# Nanobody Mutations at the Interface with a PspA-Associated Domain

The target is a PspA-associated domain-containing protein.

Target sequence: MIVRILNENQYVVPSLYYDDINKLDNEIVHLIAKGDEKGFKNTYAKLIEIVRKNGVPMDVKAIKESDLIIPPADLTFEEARRIFVGEGLIPG

Starting nanobody, numbered sequentially like the target: QVQLQESGGGLVQPGGSLRLSCAASGFTVSGSWMNWVRQAPEKGLEWVSAIIGEEGRTYYKDSVKGRFTVSRDNAKNTLYLQMNSLKPEDAAQYYCAKIVGMQRIEDAYRGQGTQVTVSS

All structures and outcomes here are computed predictions, not experimental measurements.

## CDR2 and the target's acidic residues

The first design carries p.Arg57Thr in the binder's CDR2. Arg57 forms salt bridges with target Asp74 and Glu79, lies against Glu79 and hydrogen-bonds to the Asp74 backbone. Our model suggests that the mutation hinders recognition of the target. Thr57 only grazes Glu79, and the lost charge pairing probably explains the decline. The starting sequence remains the parent, the best design so far, on which each new mutation is made.

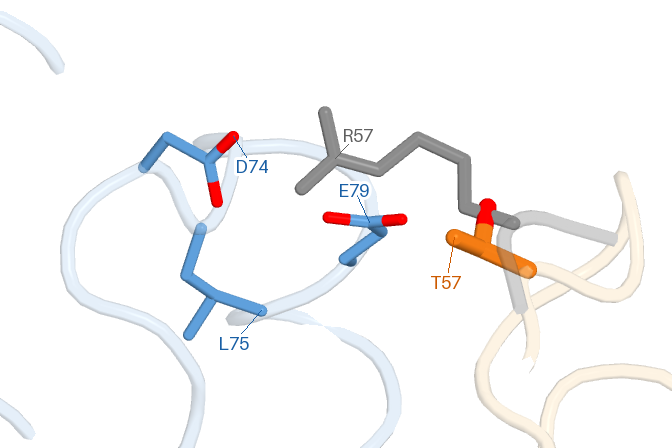
Mutation p.Arg57Thr, with the old side chain gray, the new one orange, and target Asp74, Leu75 and Glu79 blue. Dashes in these pictures mark polar contacts in a single prediction; some don't hold up in repeat predictions, and the text doesn't count them.

Mutation p.Arg57Asn replaces the same salt-bridging arginine with an amide. Relative to the parent, it weakens the predicted association. Asn57 also loses both salt bridges, suggesting that this acidic patch needs length and positive charge as well as polarity. Arg57 stays.

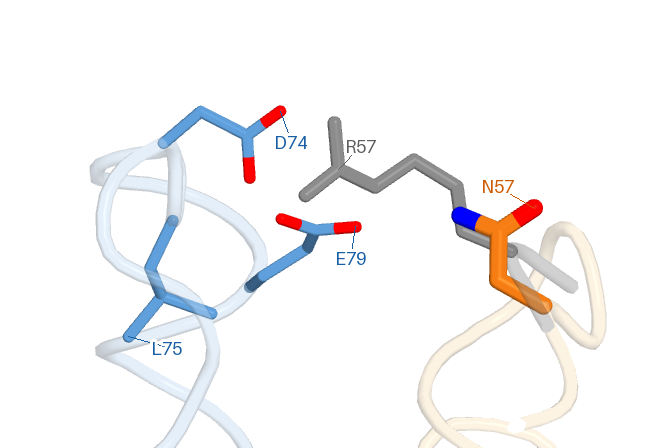
Mutation p.Arg57Asn beside target Asp74, Leu75 and Glu79.

Nearby, p.Ile52Leu alters a residue that rests against target Pro72 and Glu79. In this variant, the modelled interaction is stronger than in the parent. Leu52 keeps the Glu79 contact and binder Tyr59 reaches target Leu6, although Arg57 loses its hydrogen bond to the Asp74 backbone. A backbone bond from binder Ile105 to target Asp67 replaces one from binder Gln103 to target Ile69. Moving the side chain's branch point may let the interface settle better. This design becomes the parent.

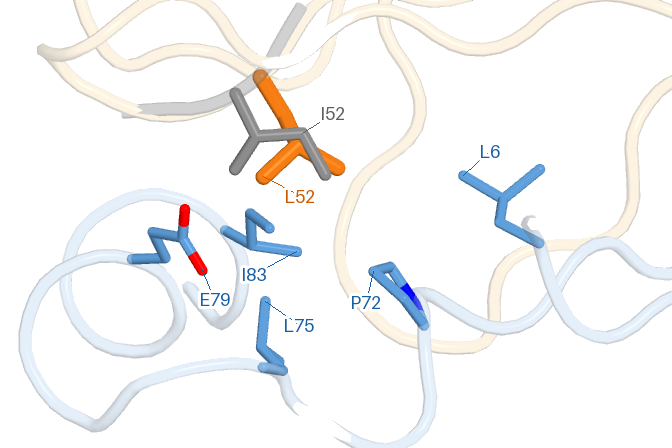
Mutation p.Ile52Leu among target Leu6, Pro72, Leu75, Glu79 and Ile83.

## Loop glycines near target Arg82

In CDR1, p.Gly31Asn adds a side chain where glycine only brushes target Arg82. The takeaway is that predicted binding deteriorates. Asn31 hydrogen-bonds to Arg82, but the backbone of binder Ser30 stops doing so, apparently a poor exchange.

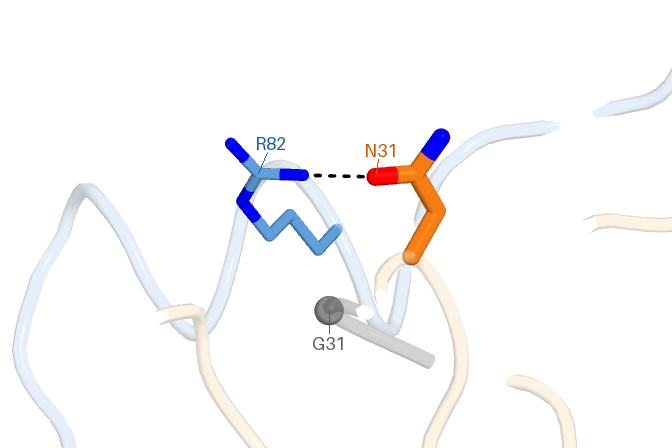
Mutation p.Gly31Asn with target Arg82.

In CDR2, p.Gly53Ser replaces a glycine in faint contact with target Glu79. Computed binding worsens. Ser53 leans on target Arg82, while binder Ser30 loses its bond to that arginine and binder Leu52 leaves Glu79. The loop may lack room for a side chain. Both glycines are retained.

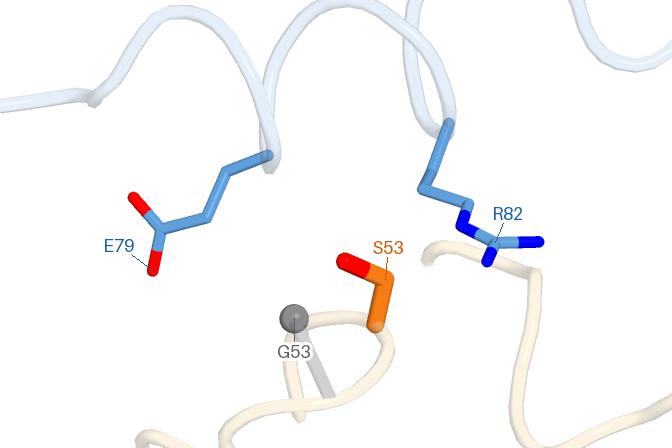
Mutation p.Gly53Ser near target Glu79 and Arg82.

## CDR3 and the target's hydrophobic surface

Mutation p.Gln103Lys changes a residue that scarcely meets target Leu68. Our model suggests that it has little effect on recognition. Lys103 is equally peripheral, which may explain the tolerance, although binder Met102 gains contacts with target Asp25 and Pro71. The parent is unchanged.

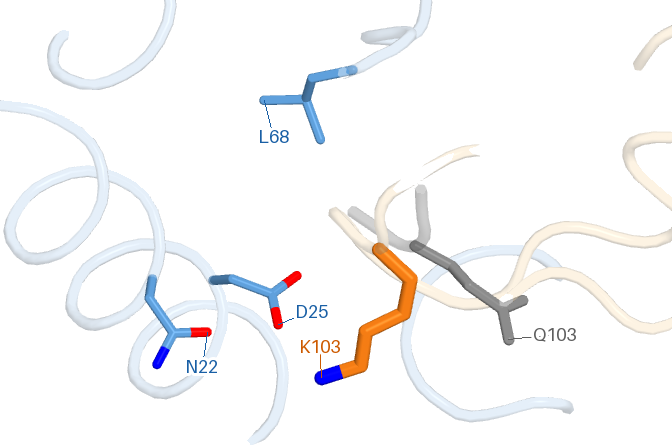
Mutation p.Gln103Lys with target Asn22, Asp25 and Leu68.

Next door, p.Met102Leu replaces a side chain nestled among target Asp25, Leu47, Leu68, Ile70 and Phe84. Relative to the parent, it greatly strengthens the predicted association. Leu102 trades Leu68 and Ile70 for target Ile21, and its backbone hydrogen-bonds to Asp25. In the binder's framework, Leu45 gains a backbone bond with target Ser66, and Glu46 meets target Lys64. Branched and less flexible than methionine, leucine plausibly fits this largely nonpolar pocket at a lower entropic cost. The new parent carries Leu52 and Leu102.

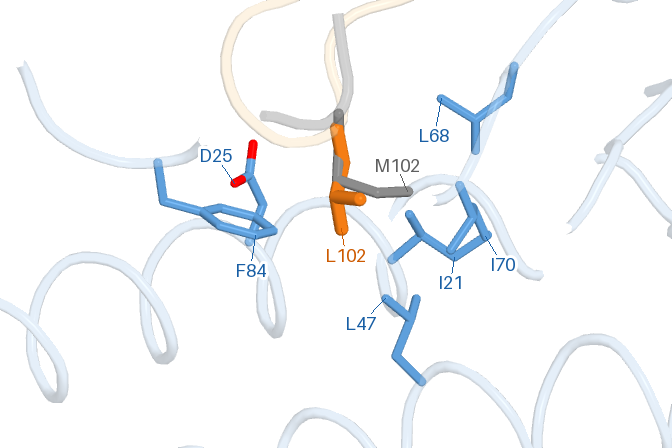
Mutation p.Met102Leu among target Ile21, Asp25, Leu47, Leu68, Ile70 and Phe84.

## Hydrogen bonds along CDR1

Mutation p.Thr28Asn alters a residue that hydrogen-bonds to target Arg82 through both side chain and backbone, pairs with the backbone of target Gly88 and touches target Ile90. In this variant, the expected interaction is about as strong as in the parent. Asn28 loses only the side-chain bond, which therefore seems dispensable.

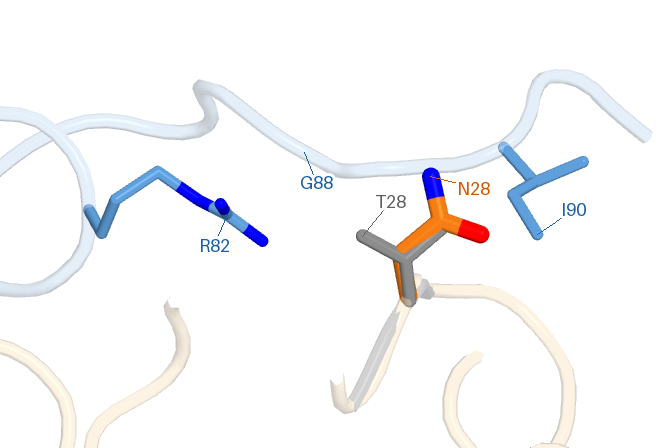
Mutation p.Thr28Asn beside target Arg82, Gly88 and Ile90.

Mutation p.Ser30Gln lengthens a residue whose backbone bonds to target Arg82. The upshot is that predicted binding holds steady. The bond survives, presumably because the side chain takes no part in it. Neither of these mutations is carried forward.

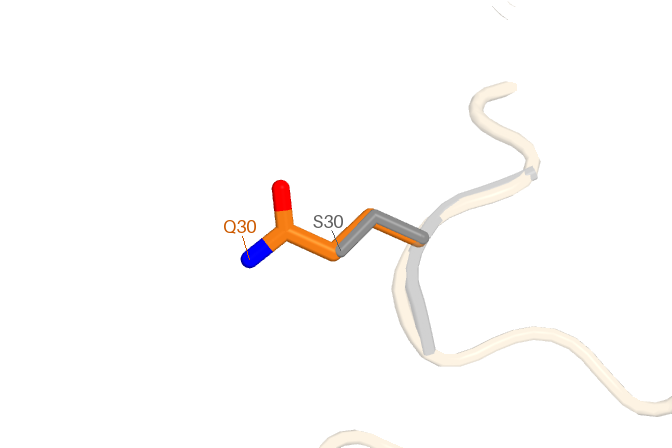
Mutation p.Ser30Gln, with no target residue near enough to draw.

## Contacts across the three loops

In CDR3, p.Ile99Phe enlarges a side chain lying against target Ile69. Modelled binding worsens. Phe99 still meets Ile69, but the framework contacts with target Ser66 and Lys64 give way to others, and binder Leu52 loses target Leu75. The ring may nudge the nanobody out of position, and Ile99 stays.

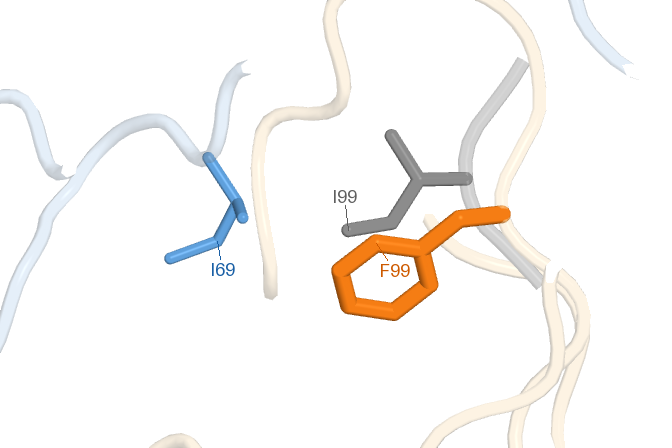
Mutation p.Ile99Phe with target Ile69.

Mutation p.Gly31Gln revisits the CDR1 glycine that skims target Arg82. Our model suggests that it hinders recognition. Gln31 lies against Arg82, but binder Thr28 and Ser30 lose their hydrogen bonds to it. As with asparagine, a side chain here appears to disrupt its neighbours' bonds, and glycine is kept.

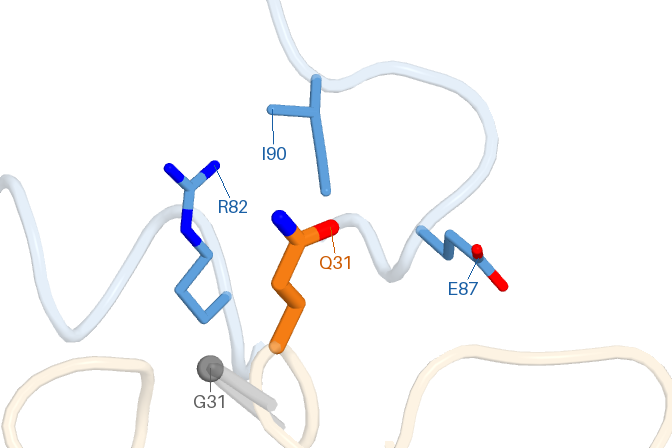
Mutation p.Gly31Gln with target Arg82, Glu87 and Ile90, the old binder superimposed on the new pose.

In CDR3, p.Val100Phe replaces a residue that hardly reaches target Ile83. Relative to the parent, it leaves the predicted association essentially unaltered. Phe100 meets target Leu89 and binder Gln1 meets target Gly92, contacts perhaps too peripheral to matter. The parent keeps valine.

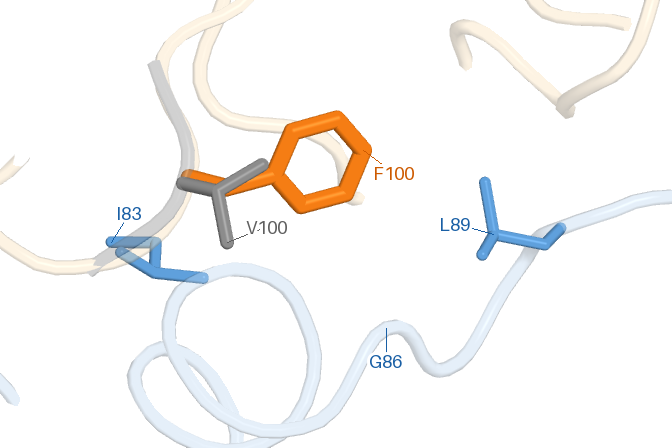
Mutation p.Val100Phe near target Ile83, Gly86 and Leu89.

Mutation p.Gly53Asp puts an acid where the CDR2 glycine grazes target Glu79. In this variant, the computed interaction is weaker than in the parent. Asp53 finds no stable partner, and binder Thr28 and Ser32 lose their bonds to target Arg82. Repulsion from Glu79 may contribute, but neutral serine also fares worse, pointing to crowding or backbone geometry. Gly53 remains.

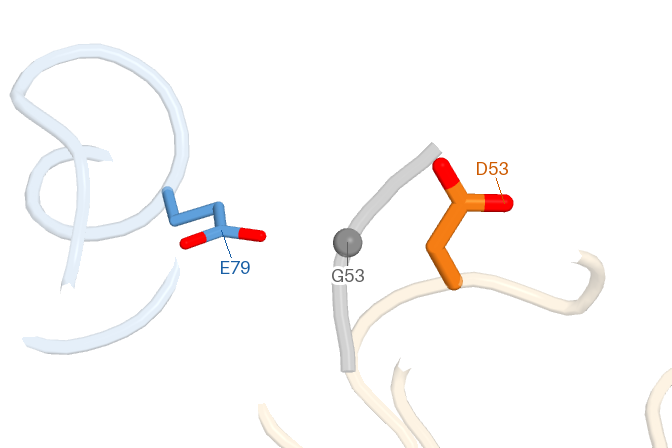
Mutation p.Gly53Asp with target Glu79.

In CDR1, p.Phe27Met removes a ring that rests on target Leu89. The takeaway is that expected binding deteriorates. Met27 merely brushes target Gly88, and the bonds from binder Thr28 to target Arg82 and from binder Leu45 to target Ser66 disappear. The ring probably braces the loop, and it is retained.

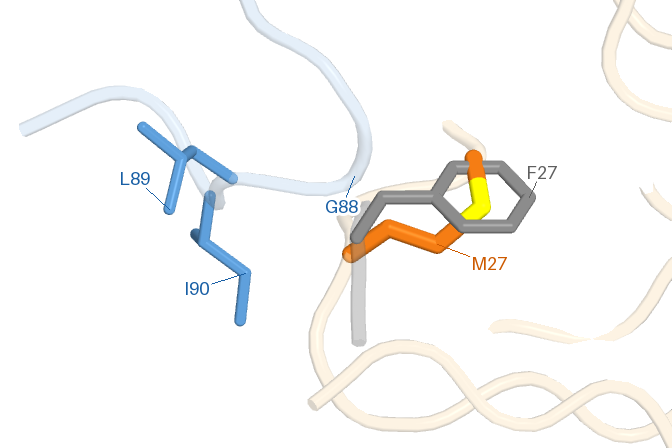
Mutation p.Phe27Met beside target Gly88, Leu89 and Ile90.

## Small residues in the binding face

Mutation p.Gly101Val changes a CDR3 glycine whose backbone hydrogen-bonds to that of target Ile83. Predicted binding worsens sharply. Val101 keeps the bond and presses against target Pro71, Ile83 and Phe84, yet binder Thr28, Ser32 and Leu45 lose hydrogen bonds to the target. The added bulk may wedge the partners apart, and the mutation is dropped.

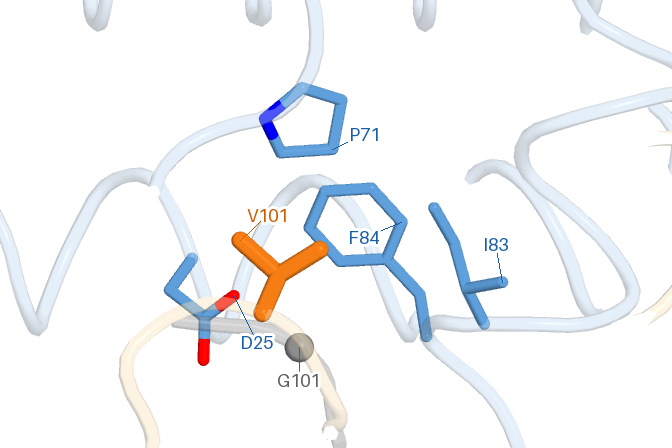
Mutation p.Gly101Val among target Asp25, Pro71, Ile83 and Phe84.

In CDR1, p.Ser32Tyr replaces a serine that hydrogen-bonds to target Arg82. Our model suggests that it severely hinders recognition. Tyr32 instead lies against target Glu87 and bonds to its backbone. Binder Thr28 releases Arg82, and binder Glu46 approaches the like-charged target Glu65. Tyrosine seems too large to preserve the network around Arg82, and serine stays.

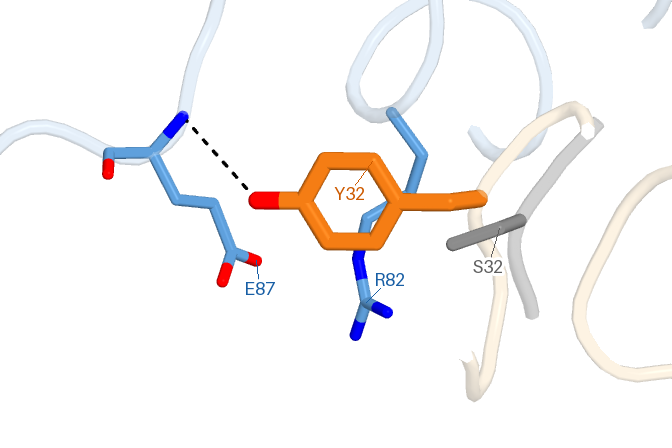
Mutation p.Ser32Tyr with target Arg82 and Glu87.

At the base of CDR2, p.Ala50Val enlarges a residue in marginal contact with target Leu6. Relative to the parent, it greatly weakens the modelled association. Val50 still hardly meets Leu6, while the framework loses its contacts with target Ser66 and Lys64. The local contacts do not explain so large an effect. Ala50 is kept.

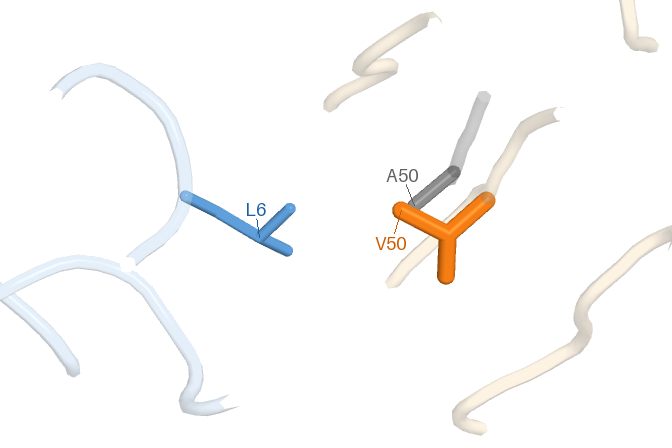
Mutation p.Ala50Val near target Leu6.

Mutation p.Gly101Ile returns to the CDR3 glycine paired with the backbone of target Ile83. In this variant, the predicted interaction is far weaker than in the parent. Ile101 touches target Pro71 and Phe84 but loses the backbone bond. Binder Ser32, Ile99 and Leu102 part from target Arg82, Ile69 and Phe84, respectively. Like valine, isoleucine probably overfills a tight space.

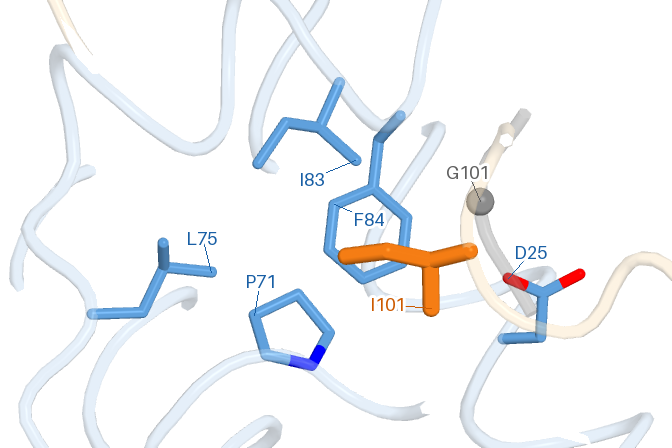
Mutation p.Gly101Ile among target Asp25, Pro71, Leu75, Ile83 and Phe84.

## The whole interface

The best design combines p.Ile52Leu and p.Met102Leu. It is predicted to bind far better than the starting nanobody, and its interface is modelled with confidence.

Its sequence: QVQLQESGGGLVQPGGSLRLSCAASGFTVSGSWMNWVRQAPEKGLEWVSAILGEEGRTYYKDSVKGRFTVSRDNAKNTLYLQMNSLKPEDAAQYYCAKIVGLQRIEDAYRGQGTQVTVSS

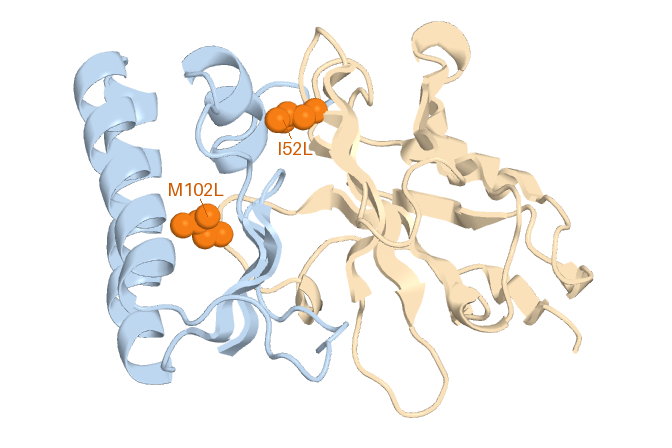
The whole complex, with the target pale blue, the binder pale orange, and binder Leu52 and Leu102 as orange spheres.

The predictions favor a binder with leucine at 102, in the pocket lined by target Ile21, Leu47 and Phe84, and leucine at 52. They also favor a long, positive side chain at 57, facing target Asp74 and Glu79, an aromatic ring at 27 against target Leu89, and isoleucine over phenylalanine at 99. Target Arg82 is best served by binder Ser32 and the backbones of residues 28 and 30. Binder Trp33, Trp47 and Tyr59 add packing, and Glu54 and Arg104 add salt bridges, though no mutation tests them.

Binder positions 28, 30, 100 and 103 tolerate the substitutions tried. The predictions disfavor short, neutral residues at 57 and added bulk at Gly31, Gly53 and especially Ser32, Ala50 and Gly101, where larger side chains tend to cost contacts elsewhere.